Researcher: The target is the HTH-type transcriptional repressor YvoA from Eubacteriales: MDFVLIMPMINQQPAYGYGIISKLERQKPLGKGTQIMNIVISNQFGIPIYEQIKEQIKTSILTGELPENAPLPSLRQLARDLQVSLVTTTRAYSELELEGFVQTMPGKGVYVKKINEALVRDKYLKEAEAALTAAAQRGKLAGLSVSDLHGMLDTIERAIK

The starting design is an 85-residue minibinder: SSAVEALLDREVFRAFKIFLRAIGFLLDDDDDDDDEEIREVIRSFLRERGLDELLPLVDSAEDAREAYREIRRFFRDVAREYGLQ

Here is the predicted structure of the unmutated complex.
């Protein structure tokens, strides 16, 4: 049974014994220094834990919750806080650095990089393509035509404005 | 060797460089009763990147720091021989 950190919404309550979700343990304020991030780990099929960590950090960077030059927790601190192995946290951070989201600064730690607009666009484009693919597959199972799907998209587009 | 060939791939080379920096950082921290865990971090990376040929360097090393030095030396030797950055 893995320890689960409680996501603090904003309220800061520390946690529980071993299974809590912190928003990285509901410490506080957060995004400065080595403070705990809001990461939720799930045992869902097909998504490795390191990938869940990586994608949540990436999202926080892209939304501005973790701004340029914000420090991340150390590899060991993150492993302790999330109750995962050092293999897991090292892989997550290394892949984030390889993808251009963070940088390791020797003697100082890991920091959020300035994000170029191409990285932002590419991530959202891939997410939109995946969502459309899933929608098309389900629509096909429901007997919808391509024209029906276009109509649905038009309606949805109006609603999300 | 197959490890040398793998390292000639630009993505693998970059990943290795980033990885070495992470391991160096872990080893420079003054708490280190996690030697076997760090060795497993190194092994996991090598397997994932098709560098299994280097696993004996980790297994034969006296500790994680020696494993790191051996792996780093291999990386530097290849980079120098092939003019890589």
């Amino acid at each position: 049974m893995d320890f689960v950190l409680i996501m603090p919404m904003i309220n800061q309550q520390p946690a529980y014994g071993y299974g809590i979700i912190s928003k990285l343990e509901r410490q506080k304020p957060l995004g400065k220094g080595t403070q705990i991030m809001n990461i939720v780990i799930s045992n869902q099929f097909g998504i490795p834990i390191y990938e869940q960590i990586k994608e949540q950090i990436k999202t926080s960077i892209l939304t501005g919750e973790l701004p340029e030059n914000a420090p991340l927790p150390s590899l060991r601190q993150l492993a302790r806080d999330l109750q995962v192995s050092l293999v897991t946290t090292t892989r997550a951070y290394s892949e984030l650095e390889l993808e251009g989201f963070v940088q390791t600064m020797p003697g100082k730690g890991v920091y959020v990089k300035k994000i170029n607009e191409a990285l932002v666009r590419d991530k959202y484009l891939k997410e939109a393509e995946a969502a459309l693919t899933a929608a098309a597959q389900r629509g096909k199972l429901a007997g919808l035509s391509v024209s029906d799907l276009h109509g649905m998209l038009d309606t949805i587009e109006r609603a999300i404005k | 060797s197959s490890a040398v060939e793998a390292l000639l791939d630009r993505e693998v080379f970059r990943a290795f460089k980033i990885f070495l920096r992470a391991i160096g950082f872990l080893l420079d921290d003054d708490d280190d009763d996690d030697d076997e865990e760090i060795r497993e971090v190194i092994r996991s990376f090598l397997r994932e990147r098709g560098l299994d040929e280097l696993l004996p360097l980790v297994d034969s090393a006296e500790d994680a720091r020696e494993a790191y030095r051996e792996i780093r030396r291999f990386f530097r030797d290849v980079a120098r021989e092939y003019g890589l950055q």

How does it sit?

Modeller: Every structure and binding outcome here comes from computation rather than experiment. On binder helix 2, Arg14 and Ile18 meet target Leu98, Arg21 pairs with target Glu97, Phe25 lies over target Gly107 to Gly109, and Leu26 nestles against target Leu75, Arg76 and Leu86. Binder loop residues Asp29 and Asp34 form salt bridges with Arg76, while helix 3 follows the target from Leu86 to Arg91. Throughout, residues numbered below 50 are the binder's, and those above 70 the target's.

Researcher: Does the first step, I18L+D34Y, strengthen or weaken the complex?

Modeller: It is predicted to weaken it greatly. The replacements reshape the side chain against target Ser94, Glu97 and Leu98 and remove a charge that paired with Arg76. No reliable pose emerges to show which matters more.

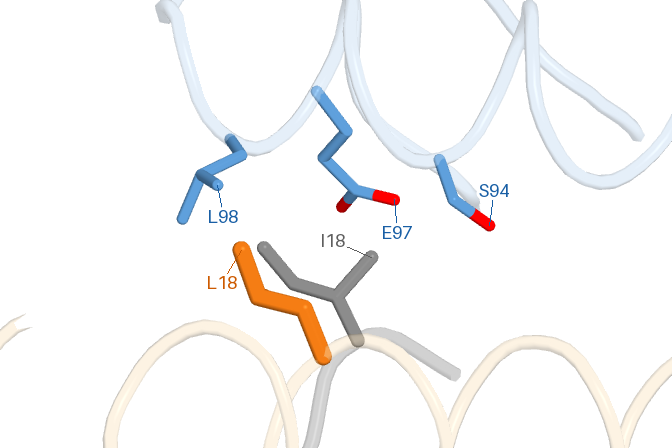
I18L beside target Ser94, Glu97 and Leu98, with the old side chain gray, the new one orange and target residues blue. In every panel, a dashed line is a polar contact in that particular model; the text follows the consensus of the predictions, so the two can differ.

Researcher: Does L26A+R49K bind less well than the parent sequence, our best so far?

Modeller: Yes, far less well in the prediction, with no dependable pose. Alanine probably cannot fill Leu26's place against target Leu75, Arg76 and Leu86. Arg49 only grazed Leu98, though its replacement could contribute.

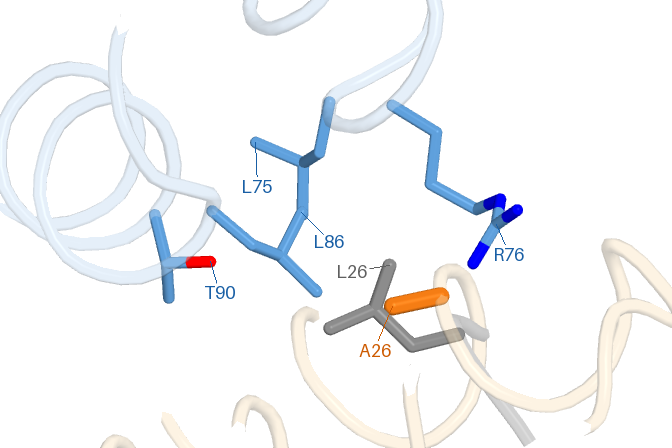
L26A with target Leu75, Arg76, Leu86 and Thr90.

Researcher: How does R21Q+L26M fare against the parent sequence?

Modeller: It is predicted to fare far worse. Met26 keeps leucine's contacts, including the backbone hydrogen bond to target Arg76, while neutral Gln21 loses the salt bridge to Glu97. Either replacement could be responsible.

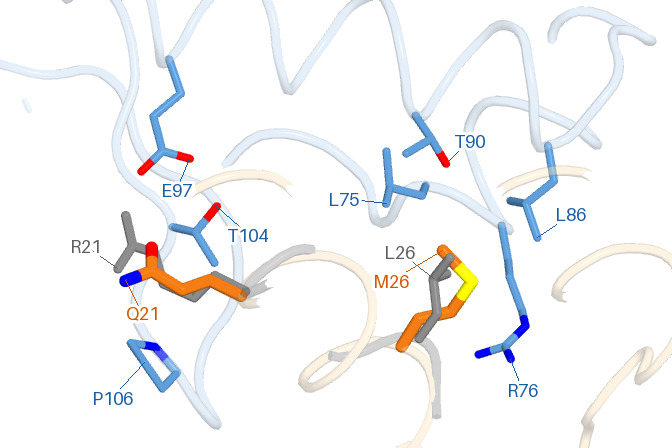
R21Q+L26M with target Leu75, Arg76, Leu86, Glu97 and Thr104.

Researcher: Does R21Q+D31N strengthen or weaken the complex?

Modeller: Neither, as modelled. Gln21 again loses its salt bridge, while Asn31 settles against target Arg76. Either that contact compensates, or methionine caused much of the previous step's loss.

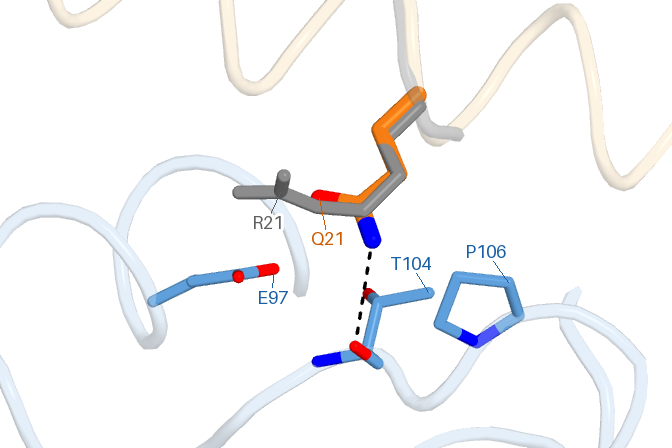
R21Q with target Glu97, Thr104 and Pro106.

Researcher: Does A15L+E48A bind less well?

Modeller: No, predicted binding is about equal. Ala48 gives up the salt bridge to target Arg91, but the larger Leu15 reaches Ser94 and Leu98. Binder Phe19 also meets Thr90, and Arg49 pairs with Glu95 while nearing positive Arg91. Gains and losses may cancel.

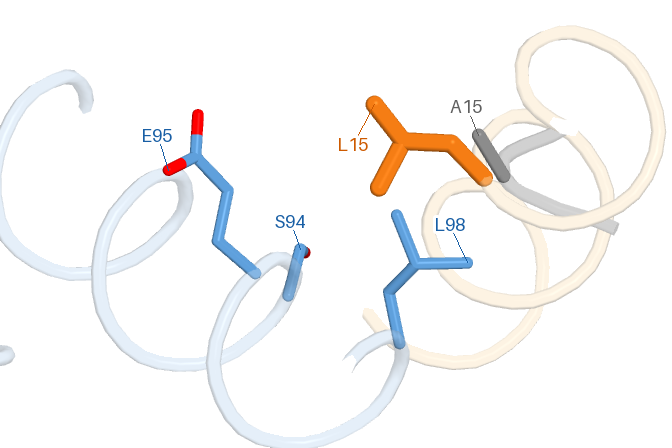
A15L with target Ser94, Glu95 and Leu98.

Researcher: How does I18Y+E37M fare?

Modeller: Far worse, by prediction. Tyr18 keeps target Glu97 and Leu98 but loses Ser94, and contacts shift along helix 2. Met37 still touches Leu86 but lacks the carboxylate that hydrogen-bonded to its backbone. Both changes plausibly cost something.

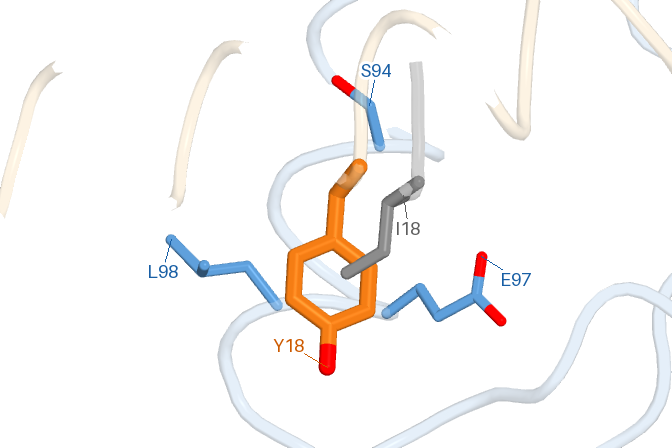
I18Y with target Ser94, Glu97 and Leu98.

Researcher: Is the complex stronger or weaker with E11D+D31G?

Modeller: Its computed strength is about the same. Glu11 only brushed target Leu98, and Asp31 target Arg76, so there was probably little to lose. Neither replacement holds a contact, and binder Phe25 slips off Gly107.

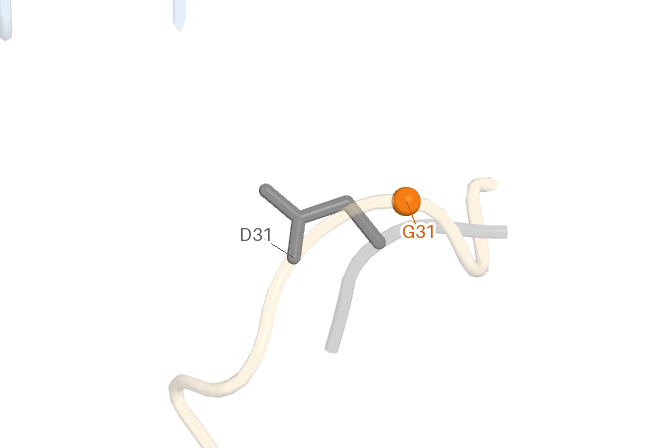
D31G, with no target residue close enough to draw.

Researcher: Does D29E+E48R bind less well?

Modeller: No, it is predicted to bind better, and becomes the parent sequence. Glu29 keeps the salt bridge to target Arg76, perhaps more comfortably with its longer reach. Arg48 still lies against Arg91 but trades a salt bridge for a like charge, so the contacts don't readily explain the gain.

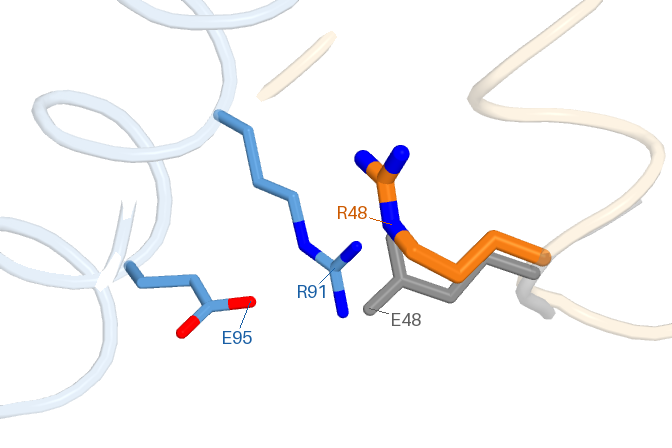
E48R with target Arg91 and Glu95.

Researcher: How does R14K+R49K fare against this new parent?

Modeller: About equally, as modelled. Lys14 stays on target Leu98 without arginine's hydrogen bond to its backbone, and Lys49 loses a faint touch there. That bond looks dispensable, and the tolerance of R49K points toward L26A as the earlier problem.

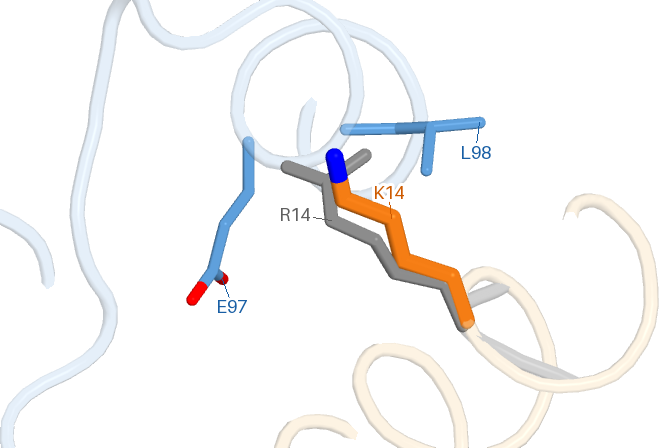
R14K with target Glu97 and Leu98.

Researcher: Does F19S+R21I strengthen or weaken the complex?

Modeller: It weakens the predicted complex greatly. Ile21 touches target Thr104 but cannot pair with Glu97, and Ser19 loses a light contact with Thr90. Since one Gln21 variant tolerated losing that bridge, isoleucine's shape or the missing phenylalanine bulk may matter too.

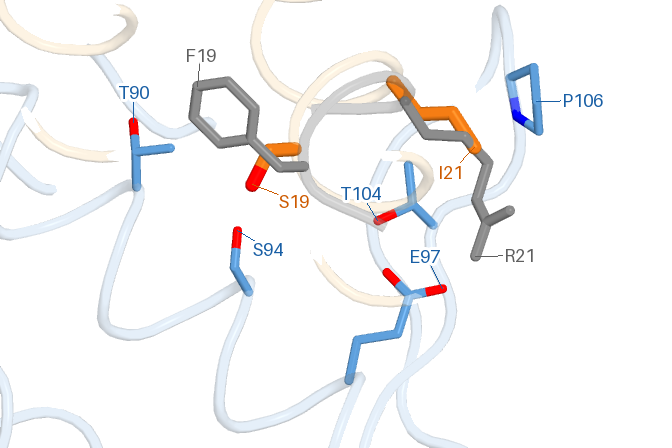
F19S+R21I with target Thr90, Ser94, Glu97 and Thr104.

Researcher: Does R48G+R49M bind less well?

Modeller: Yes, it is expected to. Neither new residue keeps hold of the target, so the packing against Arg91 goes, as does binder Phe25's contact with Gly107. Glycine may also loosen helix 3, which would fit alanine being tolerated there earlier.

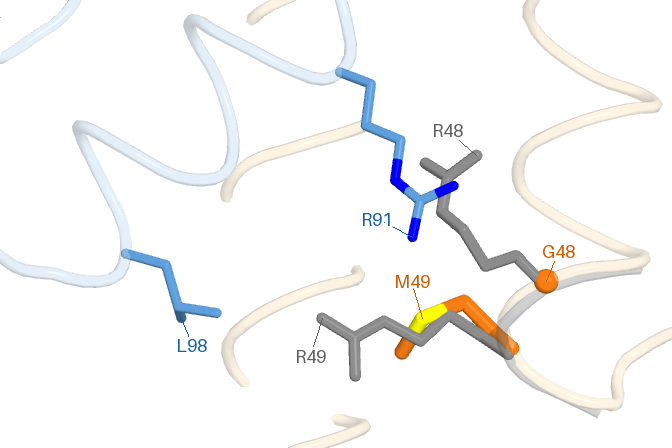
R48G+R49M with target Arg91 and Leu98.

Researcher: How does R14V+D34W fare?

Modeller: Worse, in the prediction. Trp34 spreads over target Arg76, Arg80 and Leu86, but the salt bridge disappears, along with binder Glu37's hydrogen bond to Leu86. Val14 keeps only packing on Leu98, much as the tolerated lysine did, so suspicion falls on position 34.

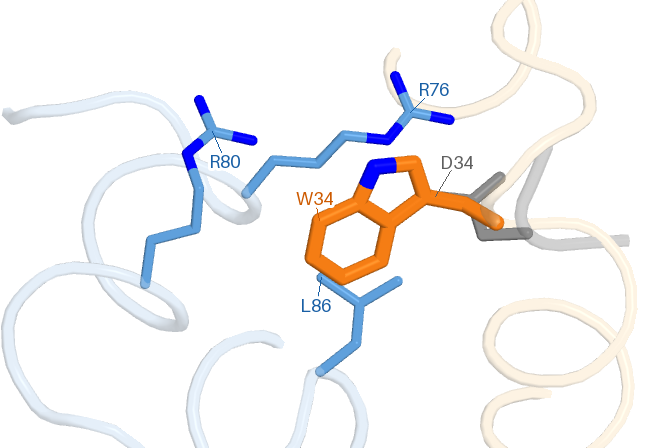
D34W with target Arg76, Arg80 and Leu86.

Researcher: Does I18W+D34L make the complex stronger or weaker?

Modeller: Much weaker, as computed, with no trustworthy pose. Tryptophan may be too bulky for Ile18's place, and leucine cannot pair with target Arg76. Each step replacing Ile18 has fared badly, though always with a second replacement.

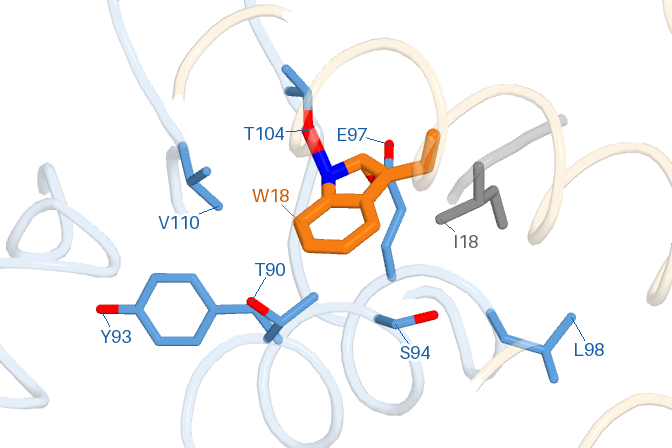
I18W with target Tyr93, Ser94, Glu97 and Leu98.

Researcher: Does E29H+D30W bind less well?

Modeller: Yes, predicted binding is far poorer, and the binder's placement is uncertain. Glu29 paired with target Arg76 and Asp30 skimmed it. Removing both acids probably makes the loop a poor match for that positive side chain.

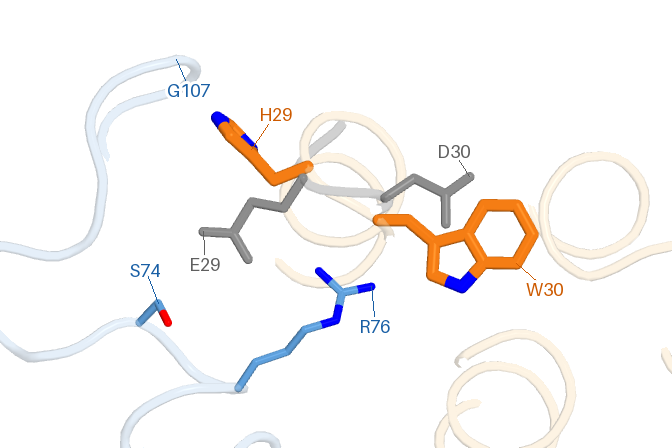
E29H+D30W laid onto the earlier design's pose, with target Ser74, Arg76 and Gly107.

Researcher: How does R14E+A22S fare?

Modeller: It is predicted to fare about equally. Glu14 hardly reaches target Leu98, again suggesting a permissive position. Ser22, small like alanine, only brushes Leu75, Ser94 and Thr104.

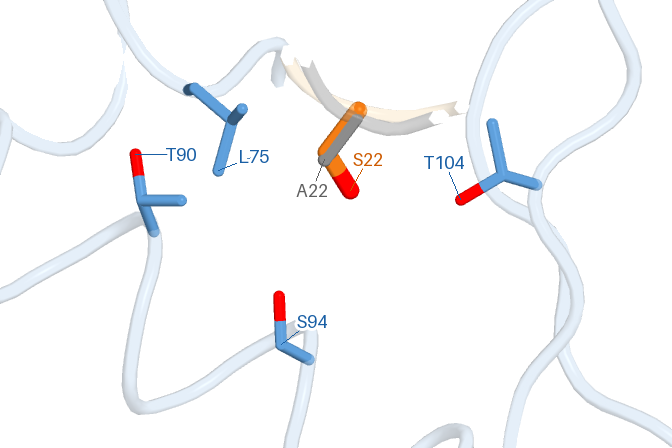
A22S with target Leu75, Thr90, Ser94 and Thr104.

Researcher: Does A22L+F25L strengthen or weaken the complex?

Modeller: It strengthens the modelled complex, and both replacements join the parent sequence. Leu22 fits against target Leu75, Tyr93, Ser94 and Thr104, apparently filling space that alanine left open. Leu25 keeps Gly107 and Gly109, exchanging Lys108 for Thr104 and Pro106. Better nonpolar packing is a likely reason, though neither replacement can take sole credit.

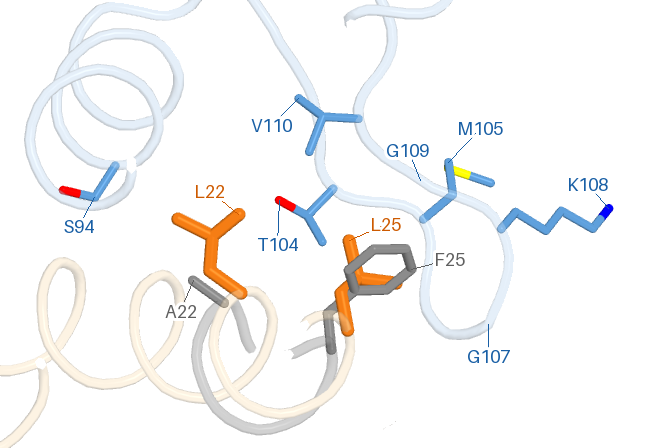
A22L+F25L with target Ser94, Thr104, Gly107, Lys108 and Gly109.

Researcher: Does E40L+R48E bind less well than that parent?

Modeller: No, about as well by prediction, so the parent stays. Leu40 rests more fully on target Val87. Glu48 regains the salt bridge with Arg91 but sits near negative Glu95, so either charge at position 48 meets a like charge, which may explain the indifference.

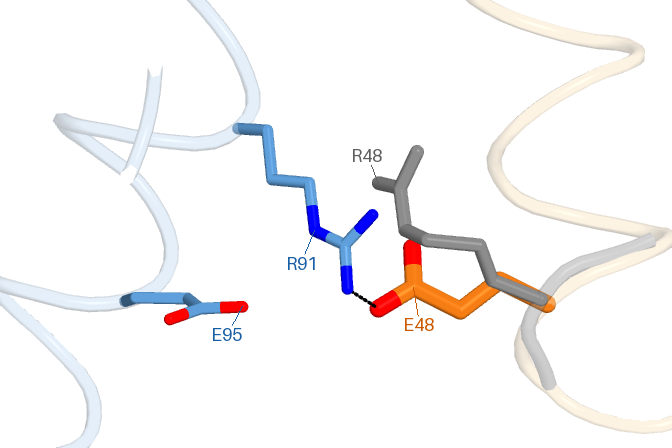
R48E with target Arg91 and Glu95.

Researcher: Which design is best overall?

Modeller: The one carrying A22L+F25L+D29E+E48R, predicted to bind far better than the start, with a confidently modelled interface: SSAVEALLDREVFRAFKIFLRLIGLLLDEDDDDDDEEIREVIRSFLRRRGLDELLPLVDSAEDAREAYREIRRFFRDVAREYGLQ

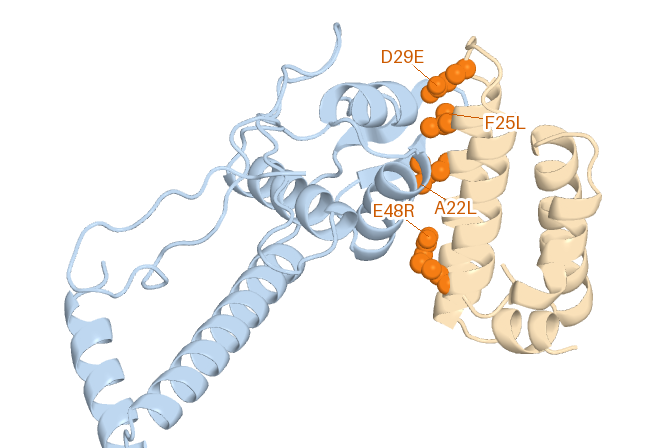
The final complex, with the target pale blue, the binder pale orange and the side chains that differ from the start as orange spheres.

Researcher: What does this target want from a binder?

Modeller: The predictions favor an aliphatic face on helix 2: Ile18 against target Ser94, Glu97 and Leu98, Leu22 reaching Leu75 and Tyr93, Leu25 over the stretch from Thor104 to Gly109, and Leu26 against Leu75, Arg76 and Leu86. They also favor an acidic loop, with Glu29, Asp31 and Asp34 around target Arg76. Asp31 additionally pairs with Arg80 in the final design, though it was replaceable earlier.

Around that core, the favored design keeps Arg21 paired with target Glu97, Glu37 hydrogen-bonded to the Leu86 backbone, and Val41 against Leu86, Val87 and Thr90. Binder positions 14 and 48 appear to accept either charge.

The predictions argue against reshaping Ile18 or Leu26, trading the acids at 29 and 34 for neutral or bulky residues, combining Ser19 with Ile21, or placing glycine at 48. Every step changes two residues, so these single-position preferences remain inferences.